# Fitting a helical minibinder to ribosomal protein uL18

A tyrosine on one of the target's strands marks this site, offering a ring to pack against and a hydroxyl for hydrogen bonds. The target is large ribosomal subunit protein uL18 from the Patescibacteria group, and the binder is a 67-residue minibinder that meets it with two helices. All structures here are computed, as is every judgment that an edit strengthens, weakens or preserves binding; nothing is measured.

Target sequence: MNNTLLEKKLARVKRVRANMVGSAQKPRLTVYRSNKYMYVQAIDDQAQKTVAAANTCQAKKAQTKTEQATVAAQAVASQLKSKKITALIFDRGSYKYHGRVKAVAEALRAEGLHV

Starting binder: SSFKEVVKEIKEELWLMLAKYSRAARFVKDIKEELEDGEEKEKLKRIIKILDNMADSLMDMIGELEQ

The two are predicted to dock like this:
């Protein structure tokens, strides 16, 4: 069944994704929230390589979800700095900019990265 | 040691797999957000629950290699 409105919305989603292509100098910082954890990766799409990564699987239970996300982002920032990478393309897709997603972006900025 | 180098390479491949998998899974989430409430949206919500579990399983494999 064809739905012209749905087709236009799908085209918009595809266009946004196509414009977010990471490189070695400016990797794509992506976040994924599962039911249990959050995964944060900086990806060089051109080389098909994960440049930096962290997750919340081993987070301390005393930490809030937002604190756990911040720690994961700080680990990613440390890995990026060791590779002298200073700028990122932030890829949150349809996730709202608040909570854990916001915590990741703010933590990366606090570490000096251009997000 | 050469085994530590092999483990590192396996982990890198698994992280890349998780990255590609999560990008596809997030595409499903992005499409779901564009749907109005109804049966199609509910089907995607069920699929997303499965996709979340699979992502967590991929991470469990990476965790095994870190021990």
């Amino acid at each position: 069944m064809n739905n012209t409105l749905l087709e236009k919305k799908l085209a918009r989603v595809k266009r946004v994704r196509a414009n977010m292509v990471g490189s070695a100098q400016k990797p794509r910082l992506t976040v994924y929230r599962s039911n249990k954890y959050m995964y944060v990766q900086a990806i060089d799409d051109q080389a098909q390589k994960t440049v930096a990564a962290a997750n919340t699987c081993q987070a301390k239970k005393a930490q809030t979800k937002t604190e756990q996300a911040t720690v994961a982002a700080q680990a990613v920032a440390s890995q990026l700095k060791s590779k002298k990478i200073t700028a990122l393309i932030f890829d949150r897709g349809s996730y709202k900019y608040h909570g854990r997603v916001k915590a990741v972006a703010e933590a990366l900025r606090a570490e000096g990265l251009h997000v | 040691s050469s085994f530590k180098e092999v483990v590192k390479e396996i982990k890198e491949e698994l992280w890349l797999m998780l990255a590609k998998y999560s990008r596809a899974a997030r595409f499903v989430k992005d499409i779901k957000e564009e749907l109005e409430d109804g049966e199609e949206k509910e089907k995607l919500k069920r699929i997303i629950k499965i996709l979340d579990n699979m992502a967590d399983s991929l991470m469990d494999m990476i965790g095994e290699l870190e021990q």

That tyrosine is target Y32, which binder S22, A25, K29, D52 and A55 surround. Every edit below is to the binder, and each variant is built on and compared with the running best, initially the starting design.

## L18R and N53L

Binder L18 packs against target Y39, while N53 has no steady contact. The predicted change in binding is a large decrease.

R18 still meets target Y39 and hydrogen-bonds to Q41; L53 stays off the interface. A charge may suit this aromatic surface poorly, but neither edit is isolated.

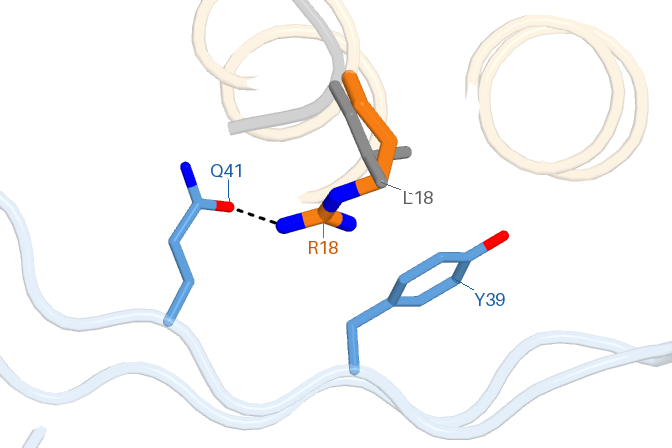
Binder L18R beside target Y39 and Q41, with the old side chain gray, the new one orange and target residues blue. The close-ups each come from a single predicted structure, whose polar contacts are dashed; the text follows the consensus of the predictions, so the two can differ.

## D52N

Binder D52 hydrogen-bonds to target Y32 and rests against S34. With asparagine, the modelled hold on the target is looser.

N52 keeps both partners and adds target N35, but binder R23 loses its salt bridge to target D91, and binder K29 leaves target Y32. Those losses may outweigh the local gain.

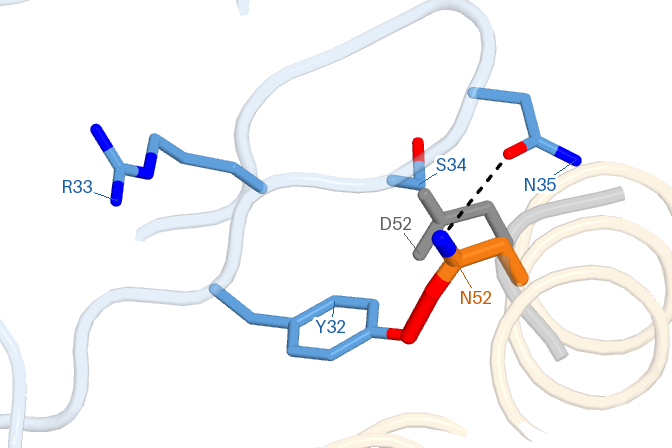
Binder D52N with target Y32, R33, S34 and N35.

## W15R, L16E and D52N

Binder W15 lies against target Q41 and A53, L16 against Q48, and D52 against Y32 and S34. This variant is predicted to bind about as well, so the running best stands.

R15 only grazes target Y39, E16 has no lasting partner, and N52 again adds target N35. Since D52N alone is unfavorable here, the other edits together seem to compensate.

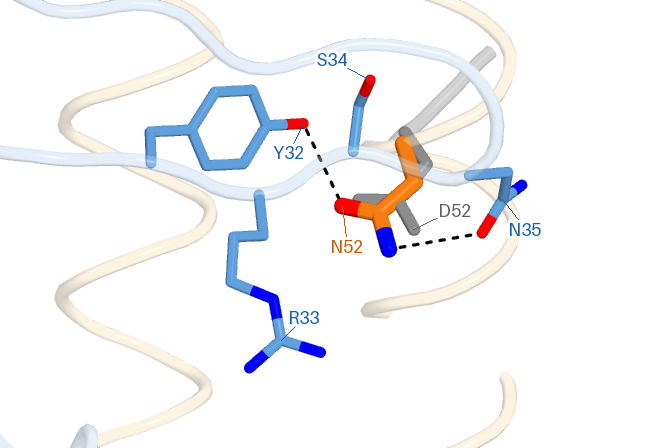
Binder D52N near target Y32, S34 and N35.

## S22L and R26L

Binder S22 touches target Y32. Binder R26 forms a salt bridge with target D91, hydrogen-bonds to T30 and the V31 and D91 backbones, and packs against R92 and Y95. As a result of these edits, computed affinity decreases.

L22 meets target Y32 and Y39, and L26 meets Y32 and Y95. Leucine cannot replace arginine's polar bonds, a plausible cause, although S22L may contribute.

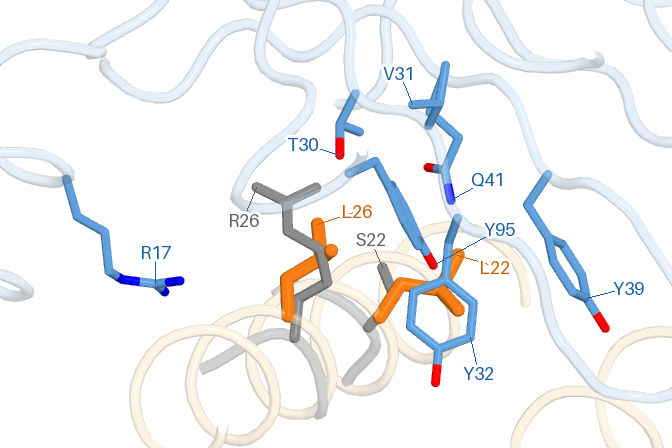
Binder S22L and R26L among target T30, V31, Y32, Y39 and Y95.

## E33R

Binder E33 leans on target S94. The model suggests this variant probably binds less strongly.

R33 hydrogen-bonds to the backbone of target S94, but binder R23 loses its salt bridge to target D91, and binder K29 slips off target Y95. The cost may lie in these disturbed neighbors.

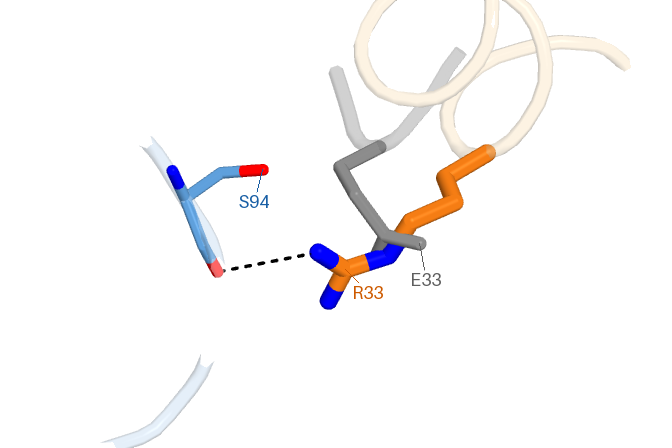
Binder E33R beside target S94.

## R23M and E34R

Binder R23 bridges to target D91, hydrogen-bonds with R17 and packs against R17 and R28. Binder E34 touches target K9. The predicted change in binding is a decrease.

M23 contacts only target T30, while R34 keeps target K9 but approaches the like-charged R12. Either the lost polar bonds or the new repulsion could be responsible.

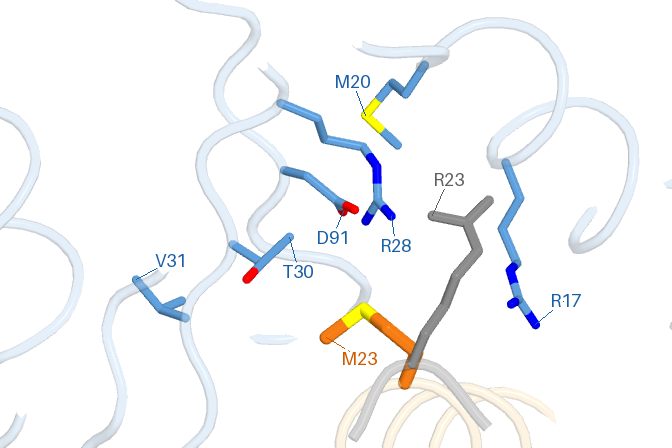
Binder R23M with target R17, R28, T30 and D91.

## A19G

Binder A19 packs against target I43. With glycine, the modelled hold is neither tighter nor looser, and the edit is not kept.

G19 just brushes target Q41 and I43, suggesting that the methyl group contributes little.

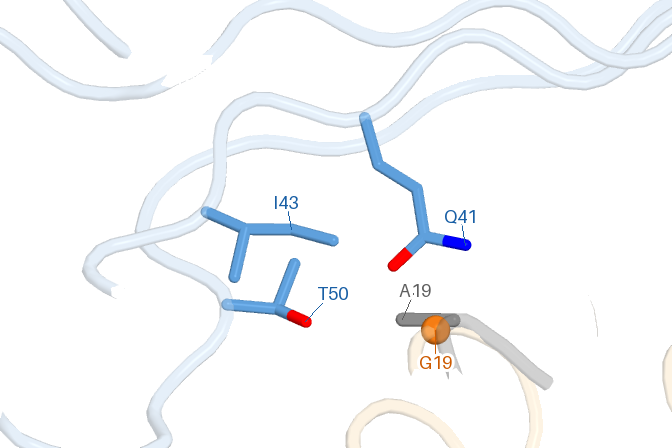
Binder A19G near target Q41, I43 and T50.

## W15K and D60E

Binder W15 rests on target Q41 and A53, while D60 has no steady partner. This variant is predicted to bind better and becomes the running best.

K15 hardly reaches target Y39. E60, one methylene longer than aspartate, forms a salt bridge with target K36, hydrogen-bonds to Y37 and packs against Y37 and C57. That reach is an attractive explanation, but removing tryptophan may also matter: binder S22 now meets target Y39 and Q41, and binder R23 meets target I43.

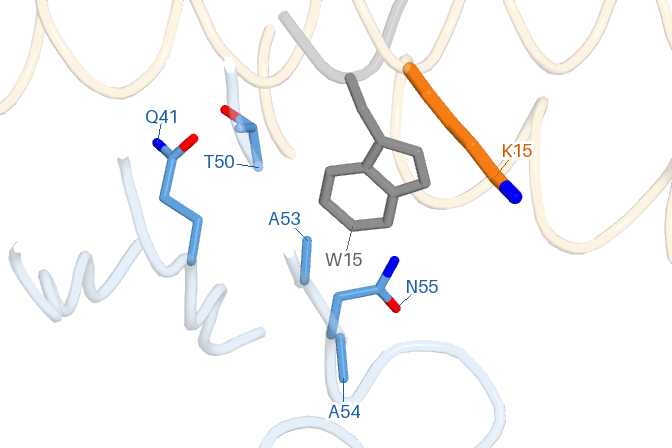
Binder W15K with target Q41, T50, A53, A54 and N55.

## A55I

Binder A55 packs against target Y32. As a result of this edit, computed affinity increases, and it is carried forward.

I55 has the same partner, and binder D52 now packs there too, while binder S22 lets go of target Y32 and Q41. The larger hydrophobic side chain probably covers the ring more fully.

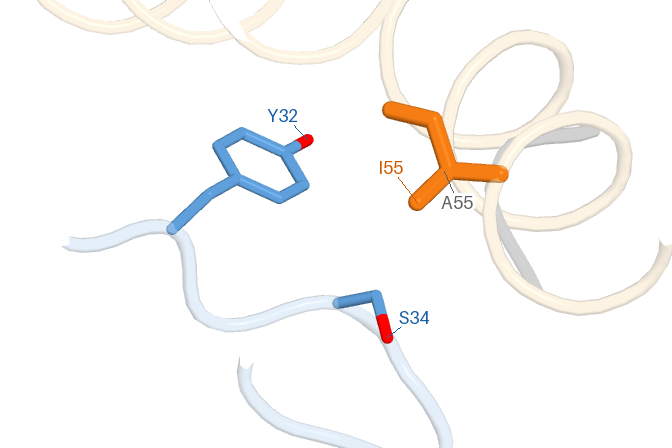
Binder A55I with target Y32 and S34.

## E36G

Binder E36, in the loop, scarcely touches target M1. The variant probably binds as strongly, by prediction, and is not kept.

G36 is equally marginal, so this side chain seems to matter little to the interface.

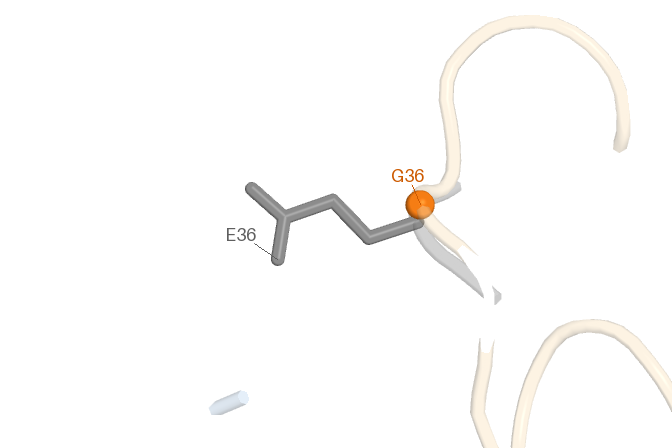
Binder E36G, with no target residue near enough to draw.

## E33R and M59I

Binder E33 touches target S94, and M59 lies against target Y37, N55 and C57. The predicted change in binding is a large decrease.

R33 only skims target S94 and K96, while I59 keeps methionine's partners and adds target Y39. Binder R23 leaves target I43 and nears the like-charged R17. This variant alone cannot apportion the loss.

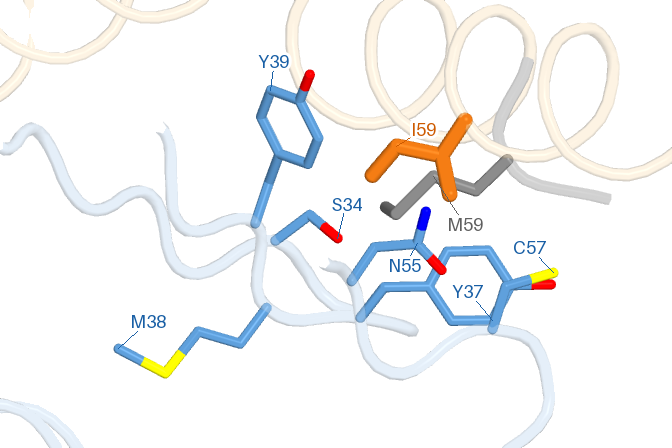
Binder M59I among target Y37, Y39, N55 and C57.

## L18R, A19S and L35F

Binder L18 packs against target Y39, the A19 backbone hydrogen-bonds to target Q41, and L35 touches target M1. The modelled hold becomes far looser.

R18 hydrogen-bonds to target Y39, S19 loses the bond to target Q41, and F35 shifts to target L6. Both variants containing L18R fare badly, which casts suspicion on it without isolating it.

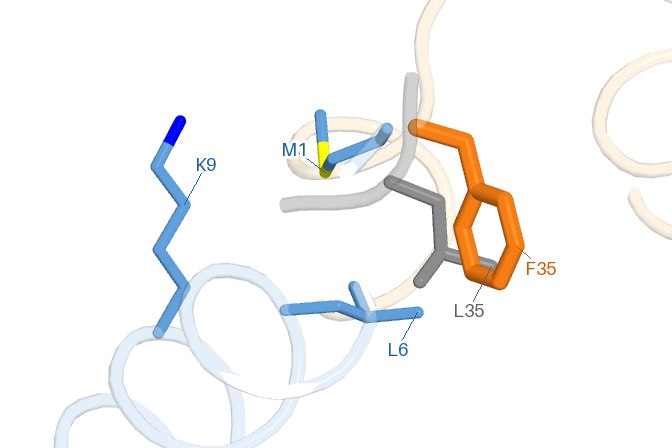
Binder L35F near target M1, L6 and K9.

## M59I

Binder M59 sits against target Y37, N55 and C57. This variant is predicted to bind much worse.

I59 touches the same residues, so its partners do not explain the drop. Perhaps branched isoleucine fits less well than flexible methionine and shifts the binder, whose A19 and R23 lose hydrogen bonds to target Q41 and T50. This edit could account for the earlier loss alongside E33R.

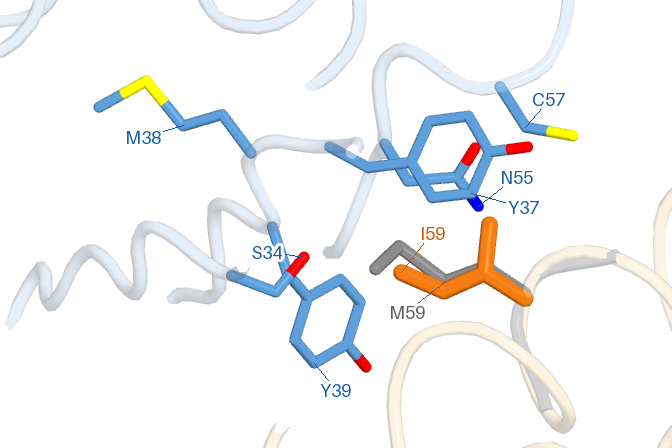
Binder M59I with target Y37, N55 and C57.

## A19G and D52N

The binder's A19 backbone bonds to target Q41, and D52 contacts target Y32 and S34. With these edits, computed affinity holds, and the running best is unchanged.

G19 keeps the backbone bond, which needs no side chain. N52 again gains target N35 while binder K29 leaves target Y32, a trade that may roughly balance here.

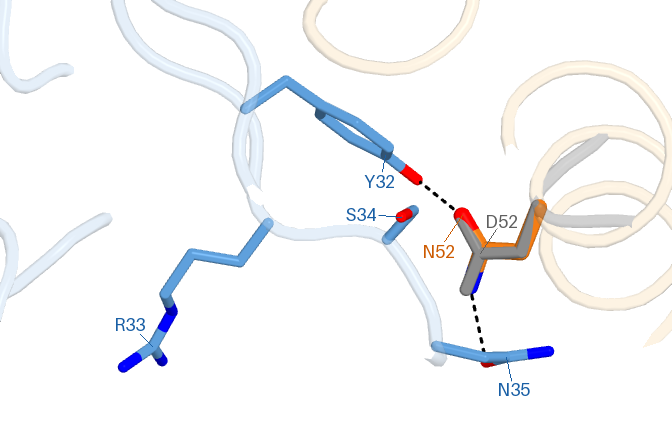
Binder D52N beside target Y32, R33, S34 and N35.

## F27L, D56G and E60D

Binder F27 packs against target L10, V13 and R17. Binder D56 hydrogen-bonds to target S34 and the K36 backbone, and E60 bridges to target K36. In the model, this variant probably binds far less strongly.

L27 retains only target R17, G56 is nearly out of contact, and D60 keeps a hydrogen bond to target Y37 but loses the salt bridge. Each smaller side chain gives something up, so the cost may be shared.

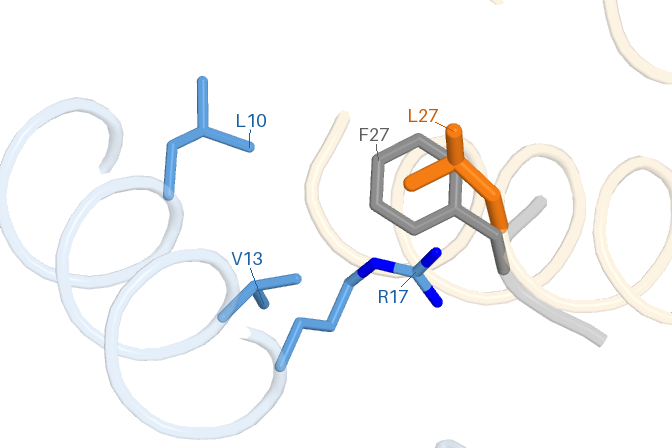
Binder F27L facing target L10, V13 and R17.

## L16E, S22A and E33R

Binder L16 now has no steady contact, S22 packs against target Y39, and E33 against target S94. The predicted change in binding is an increase, and all three edits are kept.

E16 stays free, A22 keeps target Y39, and R33 hydrogen-bonds to the target's S94 backbone. Alanine may stabilize the helix, and glutamate may suit this positively charged target. No edit is isolated, and E33R alone is unfavorable on the starting design, so its value may depend on context.

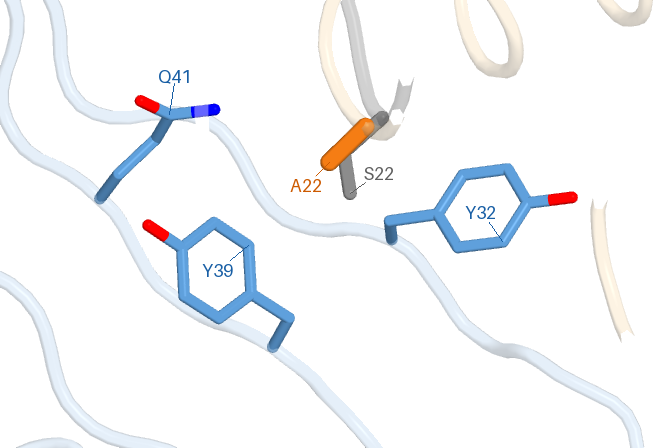
Binder S22A with target Y32, Y39 and Q41.

## What the target wants

The best design carries W15K, L16E, S22A, E33R, A55I and D60E. It is predicted to bind far better than the start, through a confidently modelled interface.

Final binder: SSFKEVVKEIKEELKEMLAKYARAARFVKDIKRELEDGEEKEKLKRIIKILDNMIDSLMEMIGELEQ

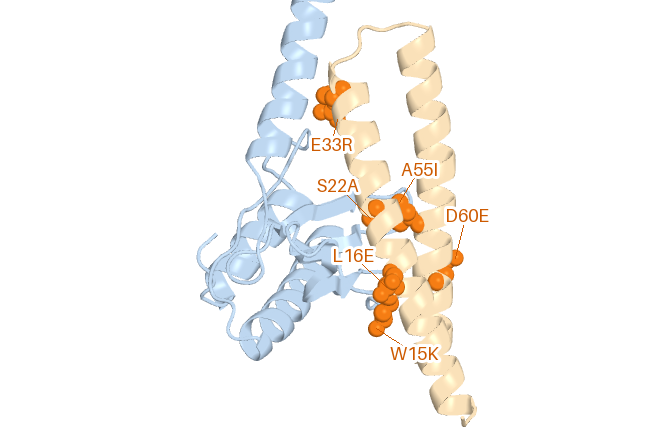
The final complex, with the target pale blue, the binder pale orange and side chains that differ from the start as orange spheres.

The predictions favor hydrophobic cover for the target's tyrosines: binder I55, with A25 and K29, on target Y32, and binder L18 and A22 on target Y39. They favor flexible methionine at binder position 59, against target Y37, N55 and C57.

Around this core they favor matched polar groups: binder R26 for target D91, R23 for target T50, D30 for target S94, and D56 and the longer E60 for the target's S34–Y37 loop. Binder F27 and I31 supply nonpolar contact with the target's helix. Asparagine at binder position 52 shows no advantage over aspartate, while positions 19 and 36 tolerate glycine.

The clearest edit to avoid is M59I. On combined edits only, the predictions also disfavor arginine at binder positions 18 and 34, replacing R23 or R26 with nonpolar residues, and shrinking F27, D56 and E60 together.